The target was a bacterial iron-binding zinc finger CDGSH type domain-containing protein.

Target sequence: MTPVVEIKVRDHGPYKVTGPVRLIDAEGNTFDVGDGPIALCRCGWSKTKPFCDRTHREEGFESCERASD

Starting antibody Fv, numbered sequentially along each chain: VH: QVQLQQSGPRLVRPSQTLSLTCAISGDSITSLFILWSWIRQSPSRGLEWLGRTYYLHQWQNDYAVSVKSRITVNPDTSRNQFTLQLNSVTPEDTALYYCARGDDTDFGVSFAYWGQGTLVTVSS VL: QSALTQPASVSGSPGQSITISCTGTSSDIGRGYYVSWYQQHPDKAPKVLLYDVSKRPSGVSSRFSGSKSGNTASLTISGLQAEDQADYHCSSLARGNQIVFGGGTKLTVL

Computed backbone of the complex, before any changes:
Amino acid sequence: MTPVVEIKVRDHGPYKVTGPVRLIDAEGNTFDVGDGPIALCRCGWSKTKPFCDRTHREEGFESCERASD
Amino acid sequence: QVQLQQSGPRLVRPSQTLSLTCAISGDSITSLFILWSWIRQSPSRGLEWLGRTYYLHQWQNDYAVSVKSRITVNPDTSRNQFTLQLNSVTPEDTALYYCARGDDTDFGVSFAYWGQGTLVTVSS
Amino acid sequence: QSALTQPASVSGSPGQSITISCTGTSSDIGRGYYVSWYQQHPDKAPKVLLYDVSKRPSGVSSRFSGSKSGNTASLTISGLQAEDQADYHCSSLARGNQIVFGGGTKLTVL
């Protein structure tokens, strides 16, 4: 049975990714993401892209996405 | 089931460093969206947030402006604990010190778990 | 110092409702950050009552409710009981990766 990867779109914040993923750059090299959940930048302002660093809080990022829309 | 247990000295001399430790059980210090925090309380200033450490794909720290030049908060992943160091203390640093787990929610921060508190007196 | 303004004290009789205000500035509540509320009995650590303005953690009575309008958040306690006599603190994120608290409100149940 293949594990399901869950990606939660947090209100005003990052994508929370739970489950086994391999994150690669544009040249195919793998980021070290460890075994636990990760947070990927959605606001575009993180100083540690592609990972969240909470800059979305300081920049006032606004985005509330709902699957039913 | 999350519990925070504080330890450290209760009497510190002026100009010395105040050091406290917070041991975590029932959670991991590397848990995503958890901000491991120090907060103190005094009659004159009430509750005062001092700083935090947290793991968000690398270790991060934020410190209160009022103490930024004197404070360090360090994680210890091997012992699942974090520490407060406050340098060059004066009697104005006398307070009840708490560690707390801050949950980084969608809209703010919630401090649902607190240590037992350590009353630290800064006096000669 | 406290960036959030709370009344120093409020009082009410058993069975009544009371409201405690928490007023911030453009650097905290006014930036759209959501407030959390804490109850503190003597010699005890604070206990979270509400987060994200109005959400109750599991185990917190529905007698505690919260709201926000402009720069002001409010905690309302309905059906006031003797054990509600305590100090109440509000807290918010603030600009520059800061956390601020209100000065606290002592609630007396008459």

Every structure and every shift in binding here came from computation, not from experiment.

The first mutant combined H:p.Gln60Phe in the heavy chain with L:p.Leu93Glu in the light chain; target residues carry no prefix. H:Gln60 had only grazed Asp53, as had L:Leu93 with Arg54 and Arg57. Predicted binding improved, and this mutant became the incumbent, the design to beat. H:Phe60 now rested against Asp53, and L:Glu93 formed a salt bridge with Arg54. An acid plausibly suited those arginines better than leucine, though neither change could be credited alone.

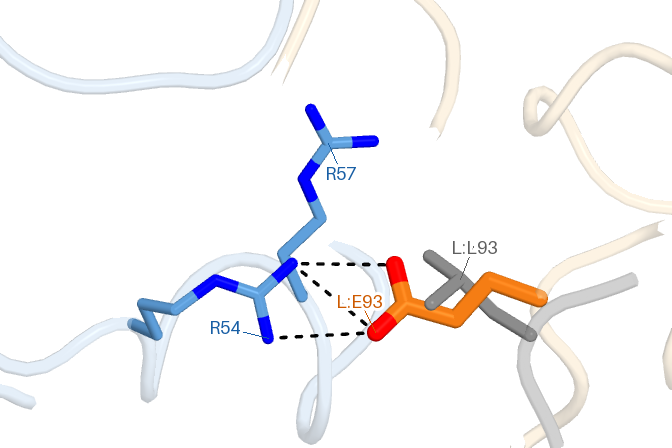
L:p.Leu93Glu beside Arg54 and Arg57, with the old side chain gray, the new one orange and target residues blue. Throughout, dashed lines are the polar contacts of just the one model drawn; the text follows the consensus of the predictions, so the two can differ.

Next came H:p.Asp104Tyr, in CDR-H3, where the aspartate had salt bridges to Arg54 and Arg57 and a backbone hydrogen bond to Arg10. The result was a large predicted loss. No reliable binding geometry emerged, but removing a negative charge from among these arginines was a likely cause.

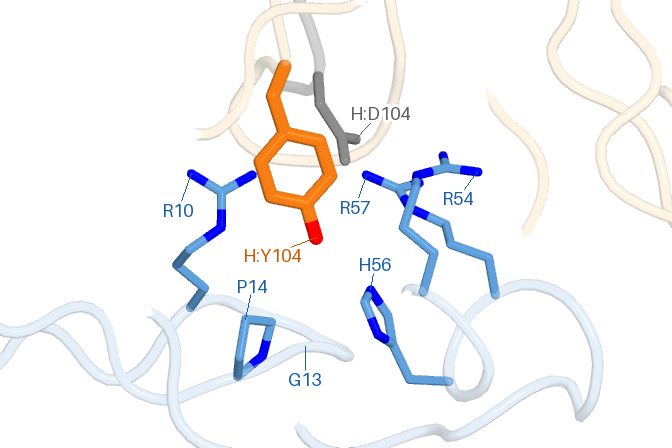
H:p.Asp104Tyr overlaid on the earlier pose, near Arg10, Arg54 and Arg57.

In CDR-H1, H:p.Phe33Tyr added a hydroxyl to a ring that lay against Arg10, Pro14, Lys16 and Ala39. Predicted binding was reduced. The tyrosine kept the same neighbors, while L:Asn97 lost a hydrogen bond to Arg54. The local contacts offered no clear explanation, although a polar group may have been unwelcome there.

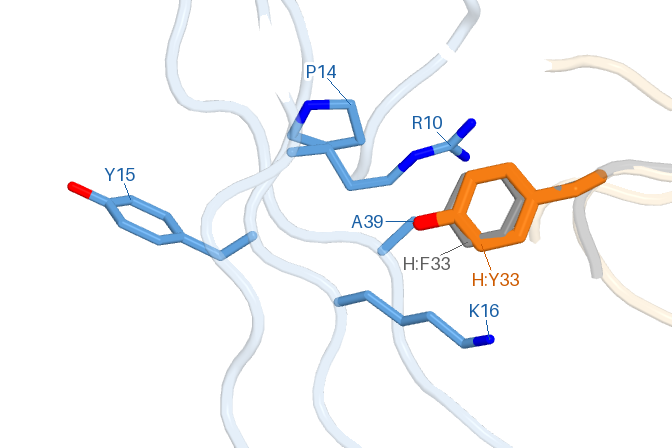
H:p.Phe33Tyr with Arg10, Pro14, Lys16 and Ala39.

H:p.Asp106Phe replaced a CDR-H3 aspartate that paired with Lys8 and Arg10 but also sat near the like-charged Asp11. This brought a predicted loss. The ring lay against Arg10, Gly13, Pro14 and His56, while H:Asp104 lost its links to Arg10 and Arg57. The added packing apparently did not repay the polar contacts given up.

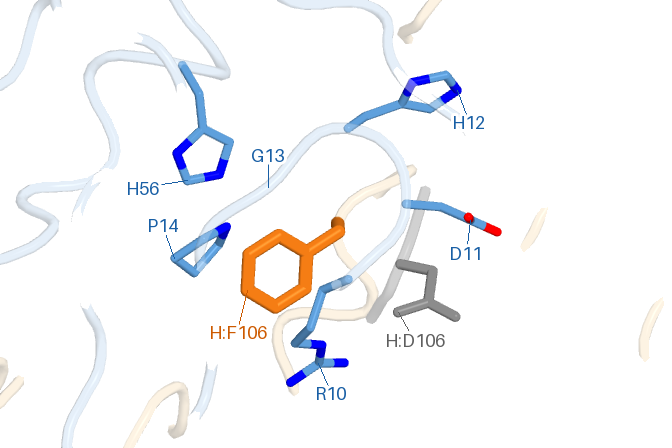
H:p.Asp106Phe near Arg10, Gly13, Pro14 and His56, with the old binder overlaid on the new pose.

H:p.Asp104Phe put a purely nonpolar ring in place of the aspartate that engaged Arg10, Arg54 and Arg57. Predicted binding fell sharply, and the complex could not be modelled with confidence. Since phenylalanine fared like tyrosine, lost charge or added bulk seemed a better explanation than the hydroxyl.

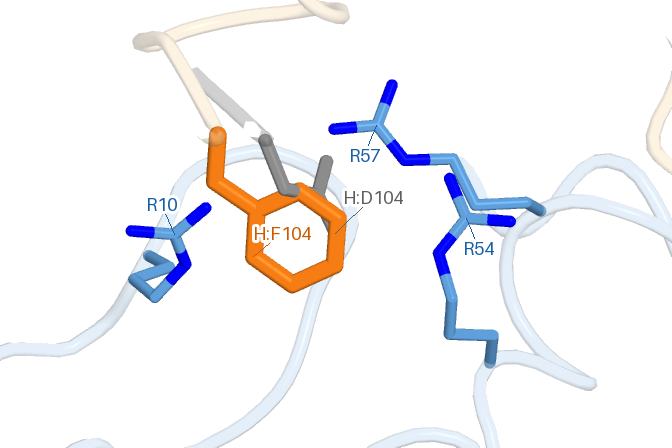
H:p.Asp104Phe overlaid on the earlier pose, among Arg10, Arg54 and Arg57.

With H:p.Phe33Gln, a flexible amide replaced the ring covering Arg10, Pro14, Lys16 and Ala39. A large predicted loss followed, with no trustworthy placement of the antibody. Glutamine probably could not supply the flat, nonpolar face that suits proline, alanine and the carbon stems of basic side chains.

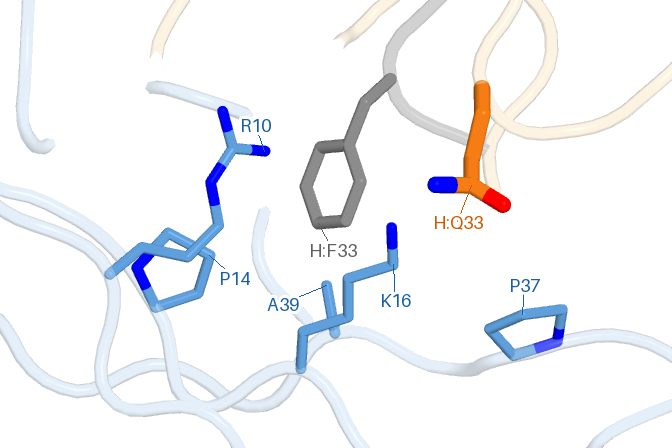
H:p.Phe33Gln with Arg10, Pro14, Lys16, Pro37 and Ala39.

In CDR-H2, H:p.Leu56Met altered a residue that leaned on Asp53 and Arg54. It gave a predicted gain and was carried forward. The methionine contacted Cys52 and Arg54, H:Asp104 traded its Arg57 salt bridge for one with Arg10, and H:Phe107 gained a backbone hydrogen bond to Arg57. An unbranched, pliable hydrophobic chain may have let the loops settle more comfortably.

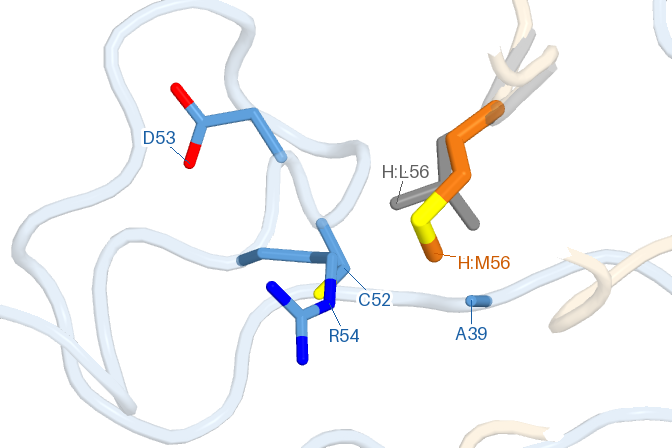
H:p.Leu56Met beside Ala39, Cys52, Asp53 and Arg54.

L:p.Gly96Lys added a long, basic side chain in CDR-L3, where glycine made a backbone hydrogen bond to Glu58. Predicted binding was essentially unchanged, and the incumbent stayed. Lysine kept that bond but formed no salt bridge, suggesting that the backbone did the work here.

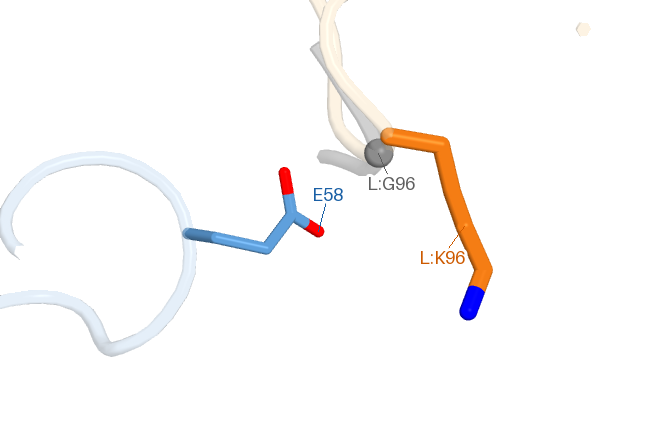
L:p.Gly96Lys next to Glu58.

H:p.Phe107Tyr modified a CDR-H3 residue that touched His12 and had a backbone hydrogen bond to Arg57. Predicted binding improved, making this mutant the incumbent. Tyrosine preserved both contacts, and it also met Asp11 and hydrogen-bonded to it. The hydroxyl probably helped because it found a partner, which the same substitution at H:Phe33 had not.

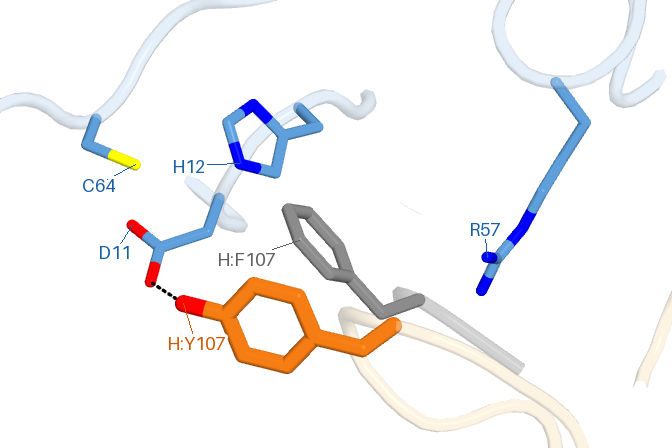
H:p.Phe107Tyr with Asp11, His12, Arg57 and Cys64.

The next mutant paired H:p.Leu32Tyr with H:p.Asp104Arg. The CDR-H1 leucine had nestled against Lys16, Pro37, Ile38 and Ala39, and the aspartate had salt bridges to Arg10 and Arg54. The predicted loss was large. The antibody adopted a different pose, with H:Tyr32 against Asp32, Val33 and Phe51, and H:Arg104 hydrogen-bonded to the Cys52 backbone, close to Arg54. Charge repulsion was a plausible cause, but the bulkier tyrosine could have contributed too.

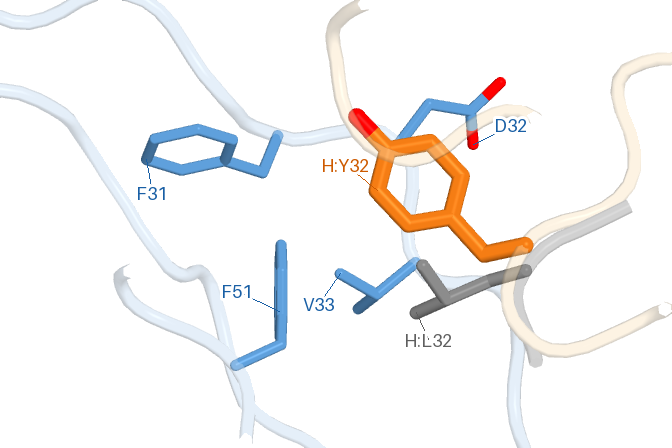
H:p.Leu32Tyr near target Phe31, Asp32, Val33 and Phe51, with the old binder overlaid on the new pose.

H:p.Leu32Ile came together with L:p.Glu93Trp. The leucine covered Lys16 and Pro37 through Ala39, while the glutamate by now bridged to both Arg54 and Arg57. Predicted binding was greatly reduced. Isoleucine no longer reached Ala39, and tryptophan lay against the arginines without balancing their charge. Either the lost salt bridges or the altered branching might have been responsible.

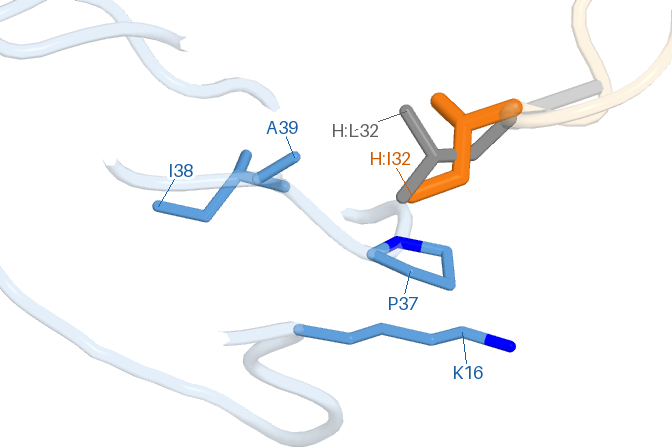
H:p.Leu32Ile with Lys16, Pro37, Ile38 and Ala39.

H:p.Gln58Leu changed a CDR-H2 residue that only brushed Thr48. Predicted binding stayed about level, so the change was not kept. Leucine made fuller contact with Thr48, but packing at this spot seemed to be worth little.

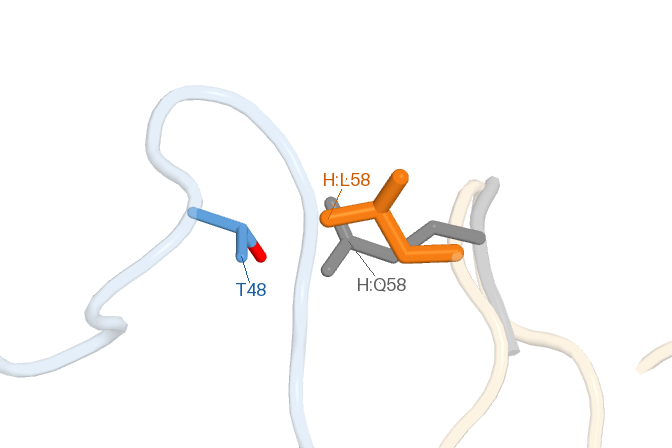
H:p.Gln58Leu beside Thr48.

Then H:p.Tyr54Glu was combined with H:p.Asp106Gly. The CDR-H2 tyrosine had rested on Arg54, and the aspartate had paired with Arg10 while touching Asp11. Together they produced a predicted loss. H:Glu54 gained a salt bridge to Arg54 and H:Gly106 a backbone hydrogen bond to Arg57, but the aspartate's bridge was gone, as were backbone bonds from H:Thr105 and H:Tyr107. Glycine may have loosened the loop, or Arg54 may have missed its aromatic cover; this mutant could not separate the two.

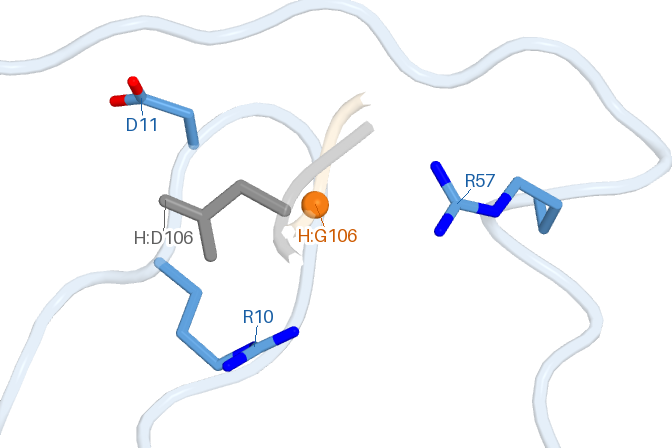
H:p.Asp106Gly with Arg10, Asp11 and Arg57.

H:p.Leu32Asp placed a charge where leucine met Lys16, Pro37, Ile38 and Ala39. Predicted binding dropped steeply. The aspartate touched only Gly36, and neighboring H:Phe33 slipped off Pro14. Despite its lysine, this patch appeared to call for a nonpolar partner.

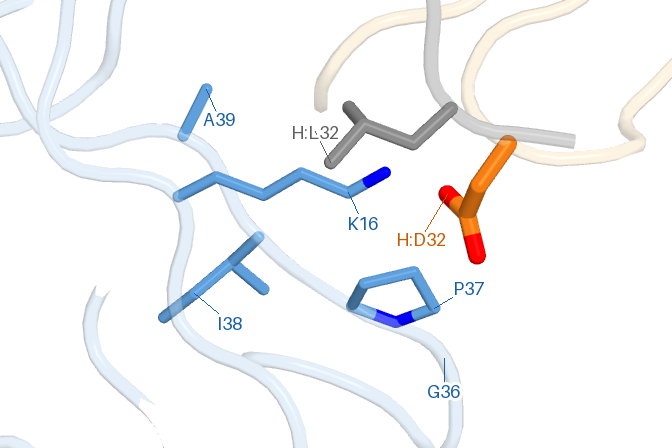
H:p.Leu32Asp near Lys16 and Gly36 through Ala39.

H:p.Met56Arg exchanged the methionine lying against Cys52 and Arg54 for another long, flexible side chain. The outcome was a large predicted loss. The modelled pose was too uncertain to yield contacts, though a positive charge beside Arg54 would be expected to repel where leucine and methionine had not.

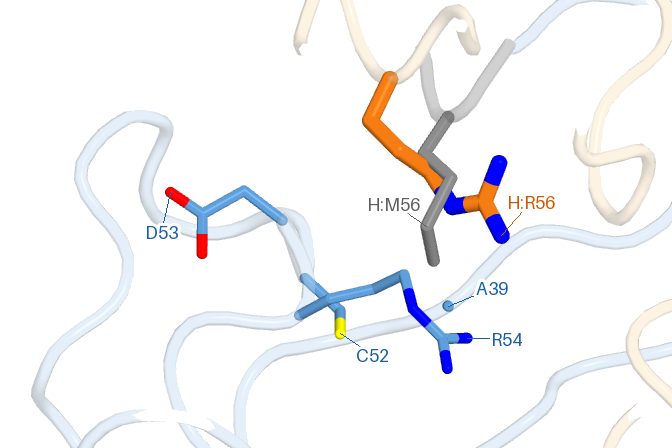
H:p.Met56Arg with Ala39, Cys52, Asp53 and Arg54.

H:p.Leu32Phe offered a larger hydrophobic group to the leucine's partners, Lys16, Pro37, Ile38 and Ala39. Predicted binding was much reduced. The ring kept only Pro37 and Ile38, while H:Phe33 lost Pro14 and H:Leu35 lost Arg54. Being nonpolar was apparently not enough, and size and shape seemed to matter as well.

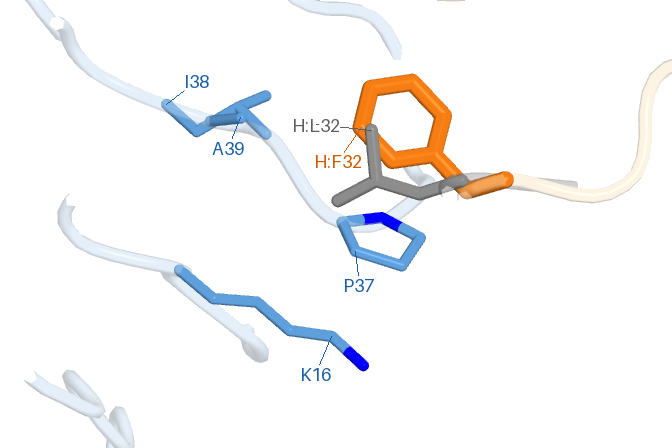
H:p.Leu32Phe beside Lys16, Pro37, Ile38 and Ala39.

Another mutant joined H:p.Phe33Trp to H:p.Arg52Glu. The phenylalanine had covered Arg10, Pro14, Lys16 and Ala39, and the CDR-H2 arginine had stood near the like-charged Arg54. A large predicted loss resulted, without a dependable structure. Tryptophan may have been too large for the site, but the effect of the charge reversal alone remained unknown.

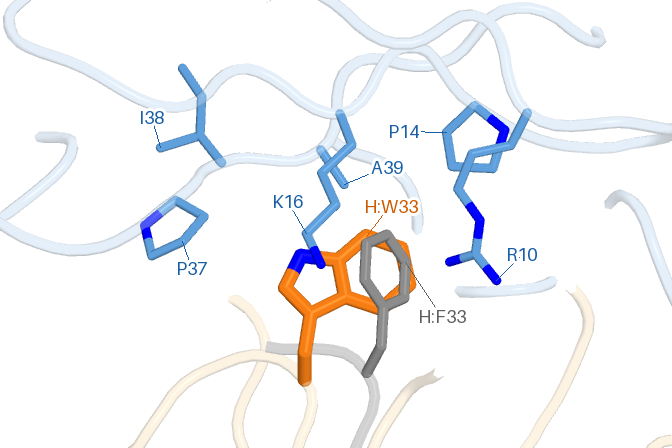
H:p.Phe33Trp with Arg10, Pro14, Lys16 and Pro37 through Ala39.

The best design overall carried H:p.Leu56Met, H:p.Gln60Phe, H:p.Phe107Tyr and L:p.Leu93Glu, and showed a large predicted gain over the start, with a confidently modelled interface.

Its sequence was: VH: QVQLQQSGPRLVRPSQTLSLTCAISGDSITSLFILWSWIRQSPSRGLEWLGRTYYMHQWFNDYAVSVKSRITVNPDTSRNQFTLQLNSVTPEDTALYYCARGDDTDYGVSFAYWGQGTLVTVSS VL: QSALTQPASVSGSPGQSITISCTGTSSDIGRGYYVSWYQQHPDKAPKVLLYDVSKRPSGVSSRFSGSKSGNTASLTISGLQAEDQADYHCSSEARGNQIVFGGGTKLTVL

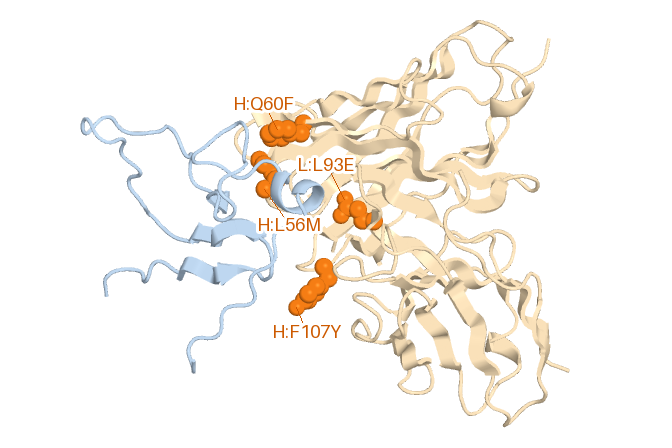
The whole final complex, with the target pale blue, the binder pale orange and side chains that differ from the start as orange spheres.

So what did this target want from a binder? The predictions favored acids facing its basic patch of Arg10, Arg54 and Arg57, most clearly H:Asp104, supported by H:Asp106 and L:Glu93. They also favored closely fitted nonpolar side chains: H:Leu32 against Lys16 and Pro37 through Ala39, H:Phe33 over Pro14, and a flexible H:Met56 beside Cys52 and Arg54. H:Tyr107 supplied a ring for His12 and a hydrogen bond for Asp11. H:Phe60 on Asp53 belonged to the favored set too, although its contribution was never separated from that of L:Glu93.

The predictions argued against replacing the CDR-H3 aspartates with rings, bringing new positive charge up to Arg54, making H:Leu32 bulkier or charged, and making H:Phe33 more polar. The changes tried at H:Gln58 and L:Gly96 made little computed difference. Across the series, a new contact did not guarantee a predicted gain, especially when it came at the expense of the central charge pairs or the CDR-H1 packing.